# Mutating a minibinder against a DUF2764 family protein

The starting design was a three-helix minibinder of 64 residues, modelled against a DUF2764 family protein from Methylococcaceae. Its first two helices lay across a patch of target helices and an adjoining loop. Every structure and binding outcome described here came from computation rather than experiment.

Target sequence, possibly one domain of the protein: MKDDYYTVVASFPHLPYFAGAERLPLSRLRLEQRLRMLDGDESRQIVQAEFLAGWRMPAGKLGGGNIATHYKKTLQSISQPVLREFVEYRLDIQTVVAALRMRLAGRDPKQYPGTWGIGRLVKHIEAHWDAADFRLGTTFPWLNEAGSYLAAGDAMALDRLLMDVVWRHLSRLGDTNSFGFEPIVAFVFKWDILQAWLQRDASAAKQRFQTLIEEIKHVQ

Starting binder: MTQREIILEAFKFFAGIYKDQGKKPDREVMKSVAKYWGEFRSEEEADRITDETLKEAIKEVNKE

Structure prediction before any mutation:
């Protein structure tokens, strides 16, 4: 059986590059309707992958507690190989960024065993803590730029950088196997980035408007 | 998966994290999670679905 990936992919509209987009070309509900053409197990795994790797997931709203145990448990349920590799890639990025934040704060990873990071880079980063790029600069050439944005407190620039890095990765992934699962993963997670980007702009405009209202009230 | 099934799976994921942290789920965080995957006709519908789904998610997480 062909698994109907071609049919699902053919139903996807074009996604513009996130930074140039004015709107989502497909609602969340419509995306879910297309994904229902997949095997029920594959559909479930995509949703669980969004919990782990989704850009707008409220992981930061969970406070500073341990999230790694449940993330690792959920990752075990993702067996689709393309999807699993993308999720692990996203968790690697999250772990590298968490390491940069920890070092900036002067915190020791030994004080957070098993909780500070997730996945296959944790041991490597711990072993190379004293190197500025954790000896990952070839794999993640954006590391120094990300570190600069973190040191400057420029959360927006960091977020845009990481969105761009992941978007380009997904573009390459989606071109790898036109009839495979790769275009589906690429579309779903590009859609996620695009939604997060557009919501970020809407939130910033709303905050700026409320600031202006308060300034007008104080002038009066 | 239906919208309600997705919301329940999301709630089980986050309730599991809260349980690992020894905390009760933050209801407003859970409502924002429900709104991320769901489209609701009103705030009252969102509140009802959040409360119903959270009860079920906690029950299922605590069985483990």
């Amino acid at each position: 059986m062909k698994d109907d990936y071609y049919t699902v992919v053919a139903s996807f509209p074009h996604l513009p590059y996130f930074a140039g987009a004015e709107r989502l070309p497909l609602s969340r509900l419509r995306l879910e309707q297309r994904l229902r053409m997949l095997d029920g197990d594959e559909s479930r795994q995509i949703v669980q992958a969004e919990f782990l790797a989704g850009w707008r997931m409220p992981a930061g709203k969970l406070g500073g507690g341990n999230i790694a145990t449940h993330y690792k448990k959920t990752l075990q349920s993702i067996s689709q190989p393309v999807l699993r590799e993308f999720v692990e890639y996203r968790l690697d990025i999250q772990t590298v960024v968490a390491a940069l934040r920890m070092r900036l704060a002067g915190r020791d990873p030994k004080q957070y065993p098993g909780t500070w990071g997730i996945g296959r880079l944790v041991k490597h980063i711990e072993a190379h803590w004293d190197a500025a790029d954790f000896r990952l600069g070839t794999t993640f050439p954006w590391l120094n730029e990300a570190g600069s944005y973190l040191a400057a407190g420029d959360a927006m620039a960091l977020d845009r950088l990481l969105m761009d890095v992941v978007w380009r990765h997904l573009s390459r992934l989606g071109d790898t196997n036109s009839f495979g699962f790769e275009p589906i993963v690429a579309f779903v997670f590009k859609w996620d980035i695009l939604q997060a980007w557009l919501q970020r702009d809407a939130s910033a405009a709303k905050q700026r408007f409320q600031t202006l209202i308060e300034e007008i009230k104080h002038v009066q | 998966m239906t919208q309600r099934e997705i919301i329940l799976e999301a709630f089980k994921f986050f309730a599991g994290i809260y349980k690992d942290q020894g905390k009760k789920p933050d209801r407003e965080v859970m409502k924002s999670v429900a709104k991320y995957w769901g489209e609701f006709r009103s705030e009252e519908e969102a509140d009802r679905i959040t409360d119903e789904t959270l009860k079920e998610a906690i029950k299922e997480v605590n069985k483990e």

On the binder's first helix, I6 met target E32 and V47, while F13 nestled among target F51, L52, H70, Y71 and T74. Binder F14, I17 and Y18 gathered around L62 of the target loop, and binder Q21 hydrogen-bonded to that loop's backbone. From the second helix, W37 reached target R28, E50, F51 and M57.

## Step 1: I6K

I6K in the binder, when compared with the starting design, produced far looser predicted binding. Isoleucine had rested against target E32 and V47. With lysine, the binder adopted a different pose that left the new positive charge near target R84. Losing a branched hydrophobic contact may have unsettled this particular sequence, and the starting design was kept.

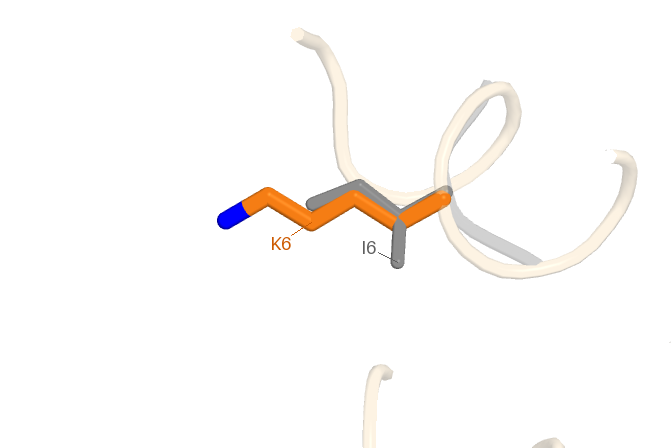
I6K with the old binder laid onto the new pose, the old side chain gray and the new one orange; target residues, blue in close-ups, are too distant to be drawn here. The close-ups each come from a single predicted structure, whose polar contacts are dashed; some don't hold up in repeat predictions, and the text doesn't count them.

## Step 2: S32E

Predicted affinity following S32E turned out higher. The serine, on the second helix, had only grazed target K61. Glutamate lay against that lysine and formed a salt bridge with it, so its extra reach and negative charge probably explained the gain. This became the best design so far.

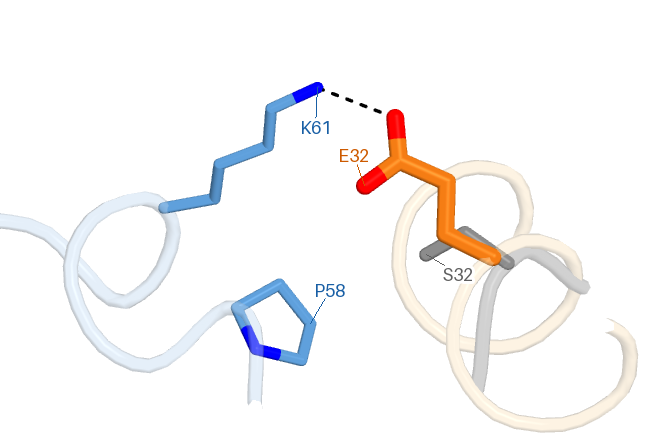
S32E with target P58 and K61.

## Step 3: W37F

For the binder in complex with the target, W37F was predicted to be a strongly affinity-reducing change. Phenylalanine kept tryptophan's partners, target R28, E50, F51 and M57, so the local contacts did not explain the drop. Elsewhere, binder M1 and I6 lost contacts while D20, Q21 and V29 gained some, suggesting a shift in seating. The mutation was set aside.

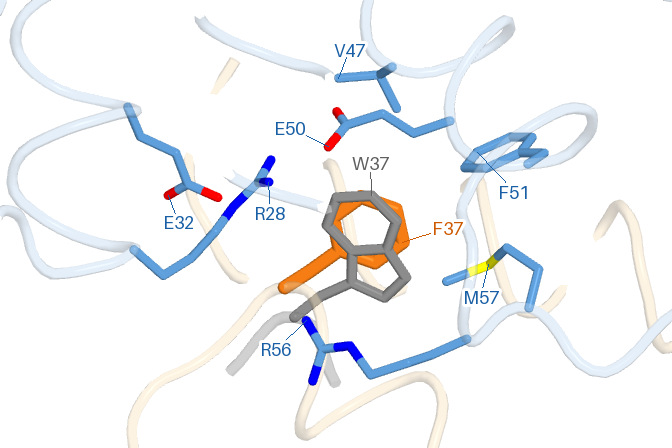
W37F with target R28, V47, E50, F51 and M57.

## Step 4: I6R/E9D/I17W

With I6R/E9D/I17W, modelled binding weakened sharply, and no reliable pose emerged. Binder I6 had touched target E32 and V47, E9 had touched target F51, and I17 had fitted among target L62, I67, H70 and Y71. A bulky tryptophan might have crowded that last site, but the three effects could not be separated. None was kept.

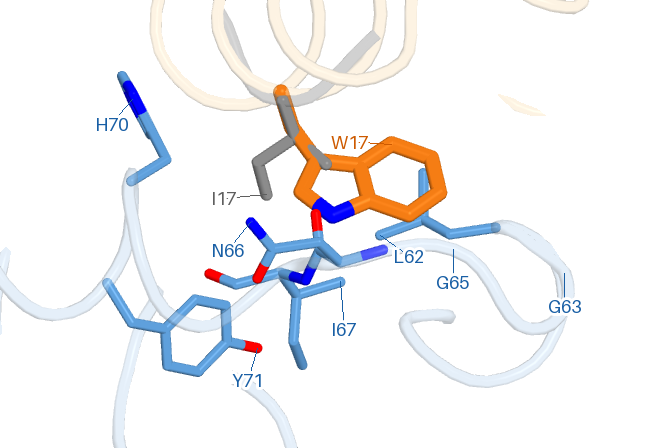
I17W, laid onto the earlier design's pose, with target L62, I67, H70 and Y71.

## Step 5: W37Q

What W37Q produced was much weaker predicted binding. Glutamine only brushed target E32, R56 and M57, and binder F14 lost contact with target P58. A flexible polar side chain apparently could not replace the broad face of an aromatic ring, and the mutation was dropped.

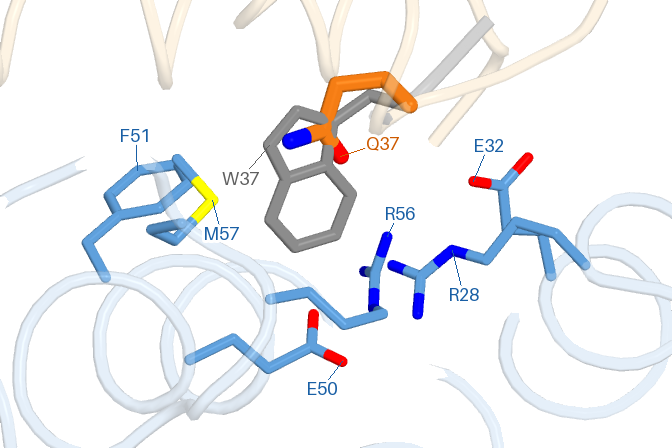
W37Q with target R28, E32, E50, F51, R56 and M57.

## Step 6: Q21M

Q21M, when placed in the best design so far, seemed highly unfavorable to computed binding. Glutamine had lain against target G65 and hydrogen-bonded to the backbone of target N66. Methionine, which lacks the amide, merely skimmed the loop. Loss of that polar anchor was a likely cause, and Q21 stayed.

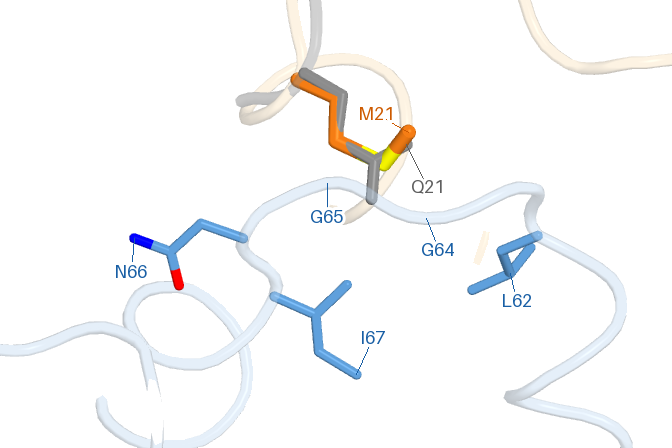
Q21M with target L62, G64, G65, N66 and I67.

## Step 7: M1R

M1R, when compared with the best design so far, produced far looser predicted binding. At the binder's N-terminus, arginine preserved the backbone hydrogen bond to target R36 and the contact with target R44, but no longer reached target V47. Binder I6 lost V47 too, and binder E32 stopped packing against target K61. New contacts from binder Y36 to target D192 and Q195 apparently did not compensate, so M1 stayed.

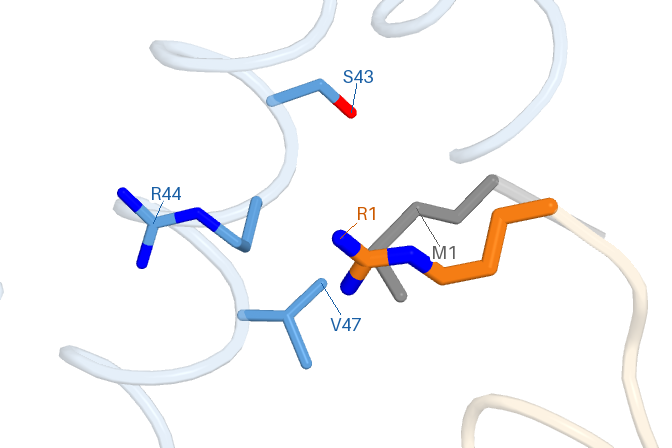
M1R with target S43, R44 and V47.

## Step 8: E39R

Computed affinity following E39R turned out about unchanged. In this binder loop, glutamate had made glancing contact with target L29, and arginine did likewise with target R28. The position was probably too peripheral for a charge reversal to matter. E39 was retained.

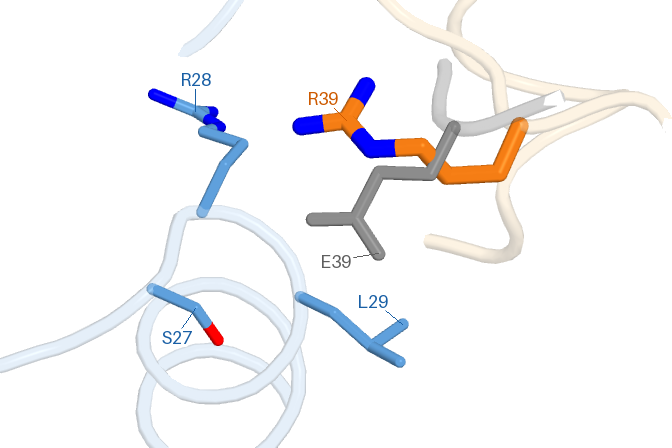
E39R with target S27, R28 and L29.

## Step 9: F13Y

In the modelled complex, F13Y was a strongly affinity-reducing change. Tyrosine still met target F51, L52, H70 and T74, but lost target Y71 and the backbone hydrogen bond to H70. Binder F14 and I17 also lost packing, although D20 and Q21 gained hydrogen bonds. The added hydroxyl may have fitted poorly in this largely hydrophobic site, and F13 stayed.

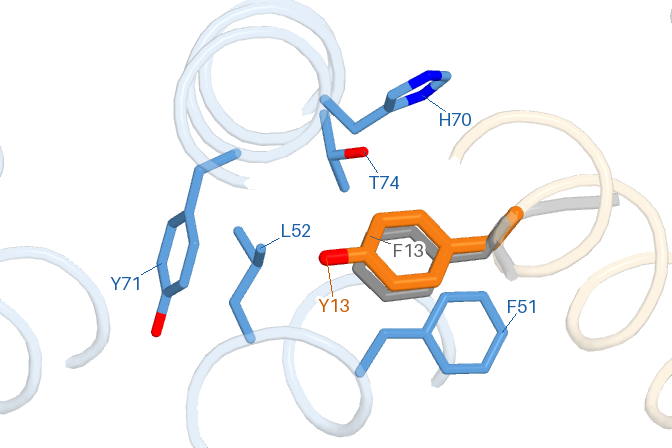
F13Y with target F51, L52, H70, Y71 and T74.

## Step 10: I6K/K24E/W37F

With I6K/K24E/W37F, predicted binding improved. Binder K6 lay against target E32 and V47 as isoleucine had, despite the nearby positive charge of target R28. Binder F37 kept target E50 and M57 and exchanged R28 and F51 for V47. Binder position 24 had no lasting target contact before or after.

I6K and W37F had each fared badly alone, though I6K was tried before S32E was present. They may have accommodated each other beside target V47, or K24E may have helped indirectly; no variant settled which. All three were carried forward.

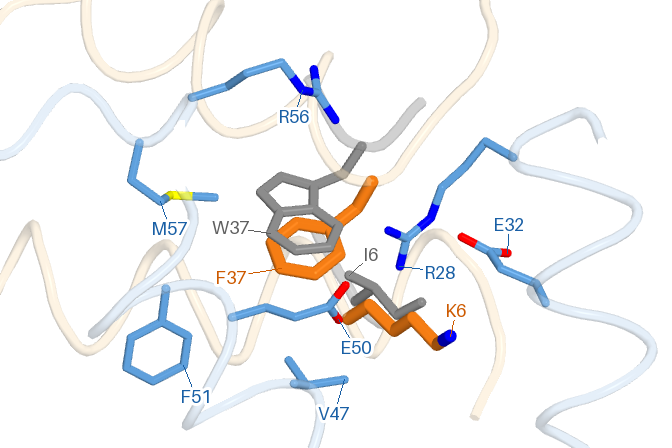
W37F and I6K with target R28, E32, V47, E50, F51 and M57.

## Step 11: Y18R/D20I/Y36V

What Y18R/D20I/Y36V produced was far weaker predicted binding, with no dependable placement. Binder Y18 had touched target L62, and D20 had hydrogen-bonded to target H70. Binder Y36 had spread across target E50, G54, R56 and M57 while hydrogen-bonding to target D192. Removing aromatic surface and polar bonds together was presumably too costly, and the set was discarded.

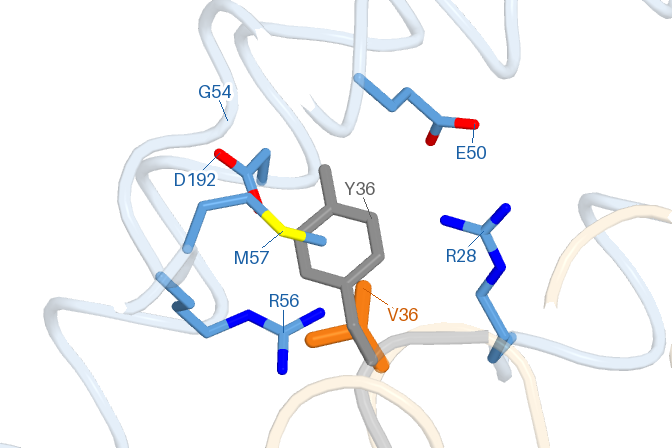
Y36V, laid onto the earlier design's pose, with target E50, G54, R56, M57 and D192.

## Step 12: F13E/I17E/D20G

Placed in the best design so far, F13E/I17E/D20G seemed very unfavorable to modelled binding, and the pose became uncertain. Charges replaced the hydrophobic side chains facing target F51, L62 and H70, while glycine removed the side-chain bond to H70 and may have loosened the helix. Any of these could have contributed, and none was kept.

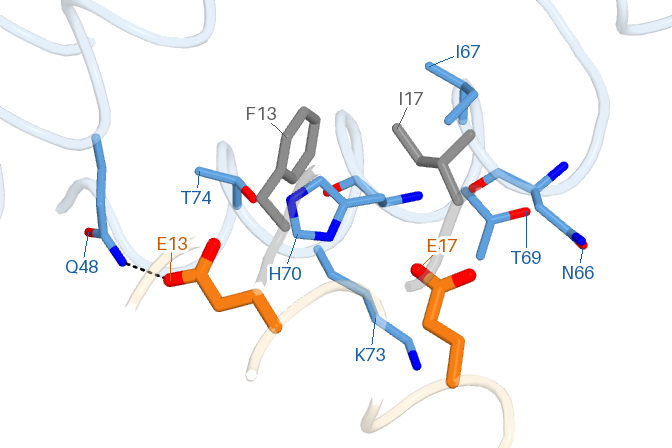
F13E and I17E with target Q48, I67, H70, K73 and T74.

## Step 13: K63A

K63A, when compared with the best design so far, produced roughly equivalent predicted binding. Neither residue engaged the target consistently from the binder's third helix, which probably explained the indifference. K63 remained.

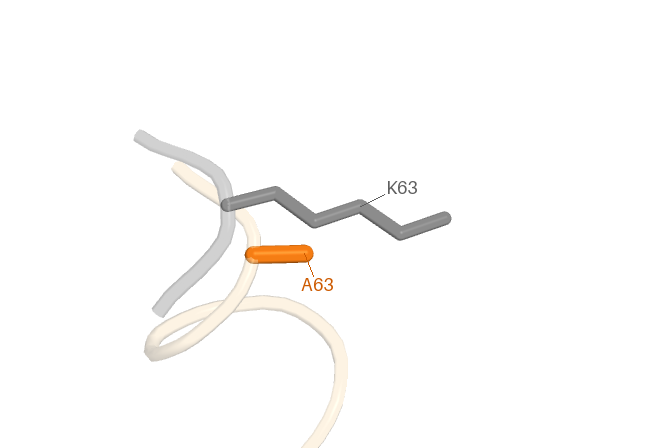
K63A, with no target residue near enough to be drawn.

## Step 14: F13E

Predicted affinity following F13E turned out far lower, and the binder could not be placed with confidence. This isolated one mutation from step 12 and showed that it sufficed for a large loss. Burying a carboxylate among target F51, L52 and Y71 would likely cost both hydration and ring packing. F13 stayed.

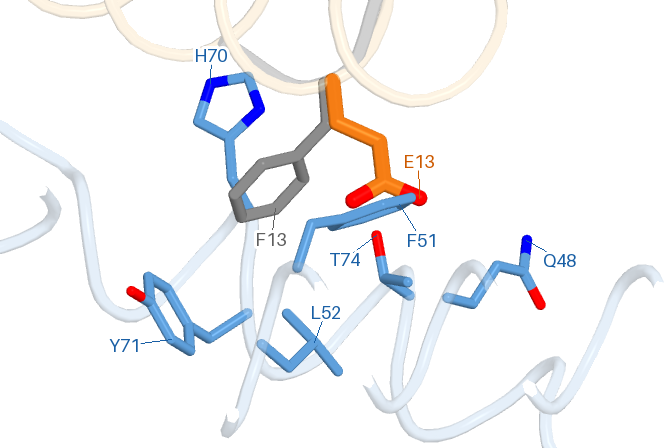
F13E, laid onto the earlier design's pose, with target F51, L52, H70, Y71 and T74.

## Step 15: Q21I

For the binder in its computed complex, Q21I was a sharply affinity-reducing change. Glutamine had by now been bonding to the backbone of target G63, whereas isoleucine only grazed target N66. As in step 6, a nonpolar side chain seemed a poor partner for this glycine-rich loop, and Q21 was kept.

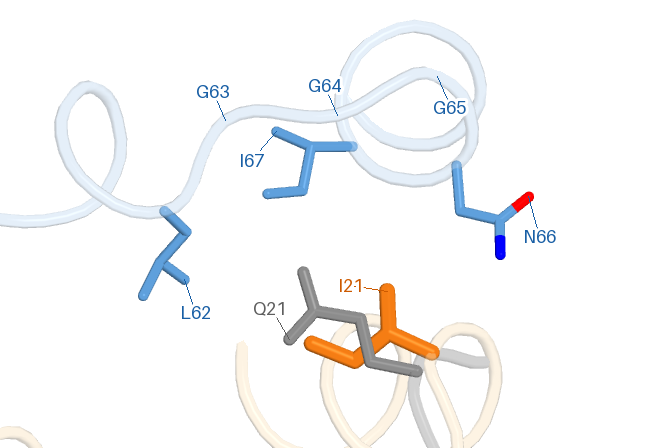
Q21I with the target stretch from L62 to I67.

## Step 16: F13Y/D20N/F37G

With F13Y/D20N/F37G, predicted binding weakened greatly, leaving no trustworthy pose. F13Y had already been harmful alone in an earlier design. Here, D20N also neutralized the partner of target H70, and F37G removed the ring facing target V47, E50 and M57. Their shares of the loss were unknown, and all were dropped.

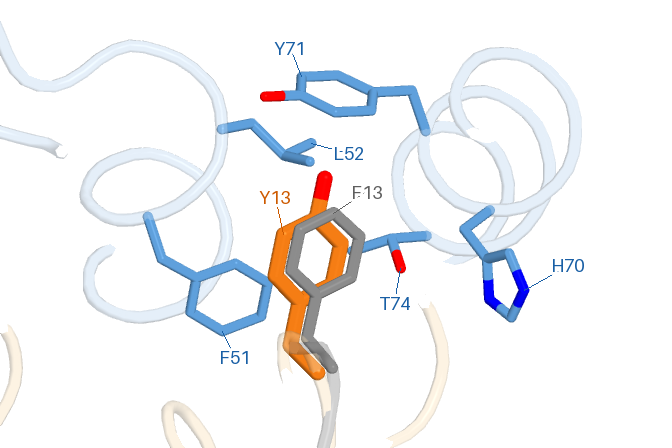
F13Y, laid onto the earlier design's pose, with target F51, L52, H70, Y71 and T74.

## Step 17: T53I

What T53I produced was tighter predicted binding. Neither threonine nor isoleucine made sustained target contact from the third helix, although binder E32 regained its packing against target K61. Direct contacts did not explain the gain; isoleucine may have steadied the binder's own fold. The mutation was carried forward.

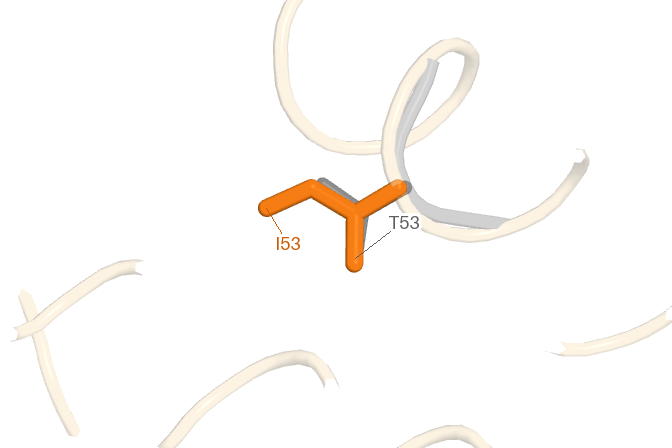
T53I, with no target residue close enough to appear.

## Step 18: M1Q/A10M/D20L

M1Q/A10M/D20L, when placed in the best design so far, seemed highly unfavorable to computed binding, and no clear pose was found. Binder M1 had touched target S43 and R44, A10 had sat against target F51, and D20 had hydrogen-bonded to target H70. Methionine may have been too large at position 10, and leucine could not make the bond, but neither effect was isolated. The set was rejected.

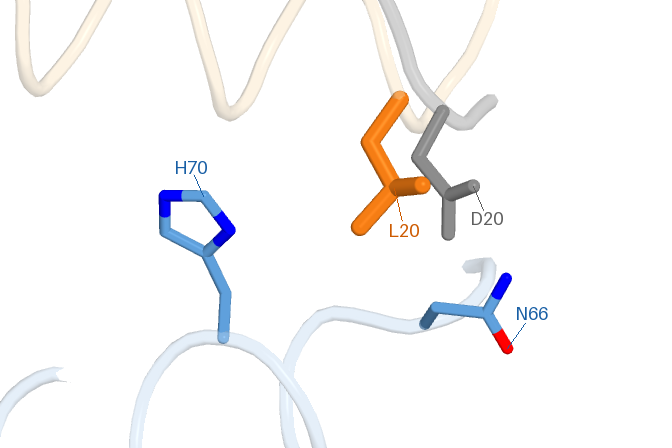
D20L with target N66 and H70.

## The final design

The best design overall came from step 17. It carried I6K/K24E/S32E/W37F/T53I and was predicted to bind far better than the start, with a confidently modelled interface.

Final binder: MTQREKILEAFKFFAGIYKDQGKEPDREVMKEVAKYFGEFRSEEEADRITDEILKEAIKEVNKE

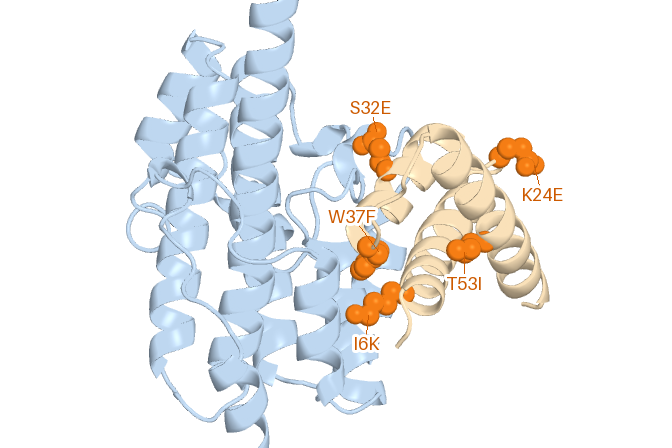
The whole final complex, with the target pale blue, the binder pale orange and the side chains that differ from the start as orange spheres.

## What this target wanted from a binder

The predictions favored a hydrophobic center: phenylalanine at binder position 13 against target F51, L52 and Y71, with binder F14, I17 and Y18 around target L62. On the second helix, Y36 supplied both a ring and a hydrogen bond to target D192. Position 37 did best with an aromatic side chain, though phenylalanine came out ahead only alongside I6K and K24E.

Around that center, the favored design paired binder Q21 with the backbone of target G63 and G64, and binder D20 with target H70. Salt bridges joined binder E32 to target K61 and binder K6 to target E32. Away from the center, isoleucine was favored at binder position 53, while the mutations at 39 and 63 mattered little.

The predictions argued against a hydroxyl or negative charge at binder position 13, nonpolar replacements at 21, glutamine at 37 and arginine at 1. They also disfavored giving up hydrophobic packing and nearby hydrogen bonds in the same step.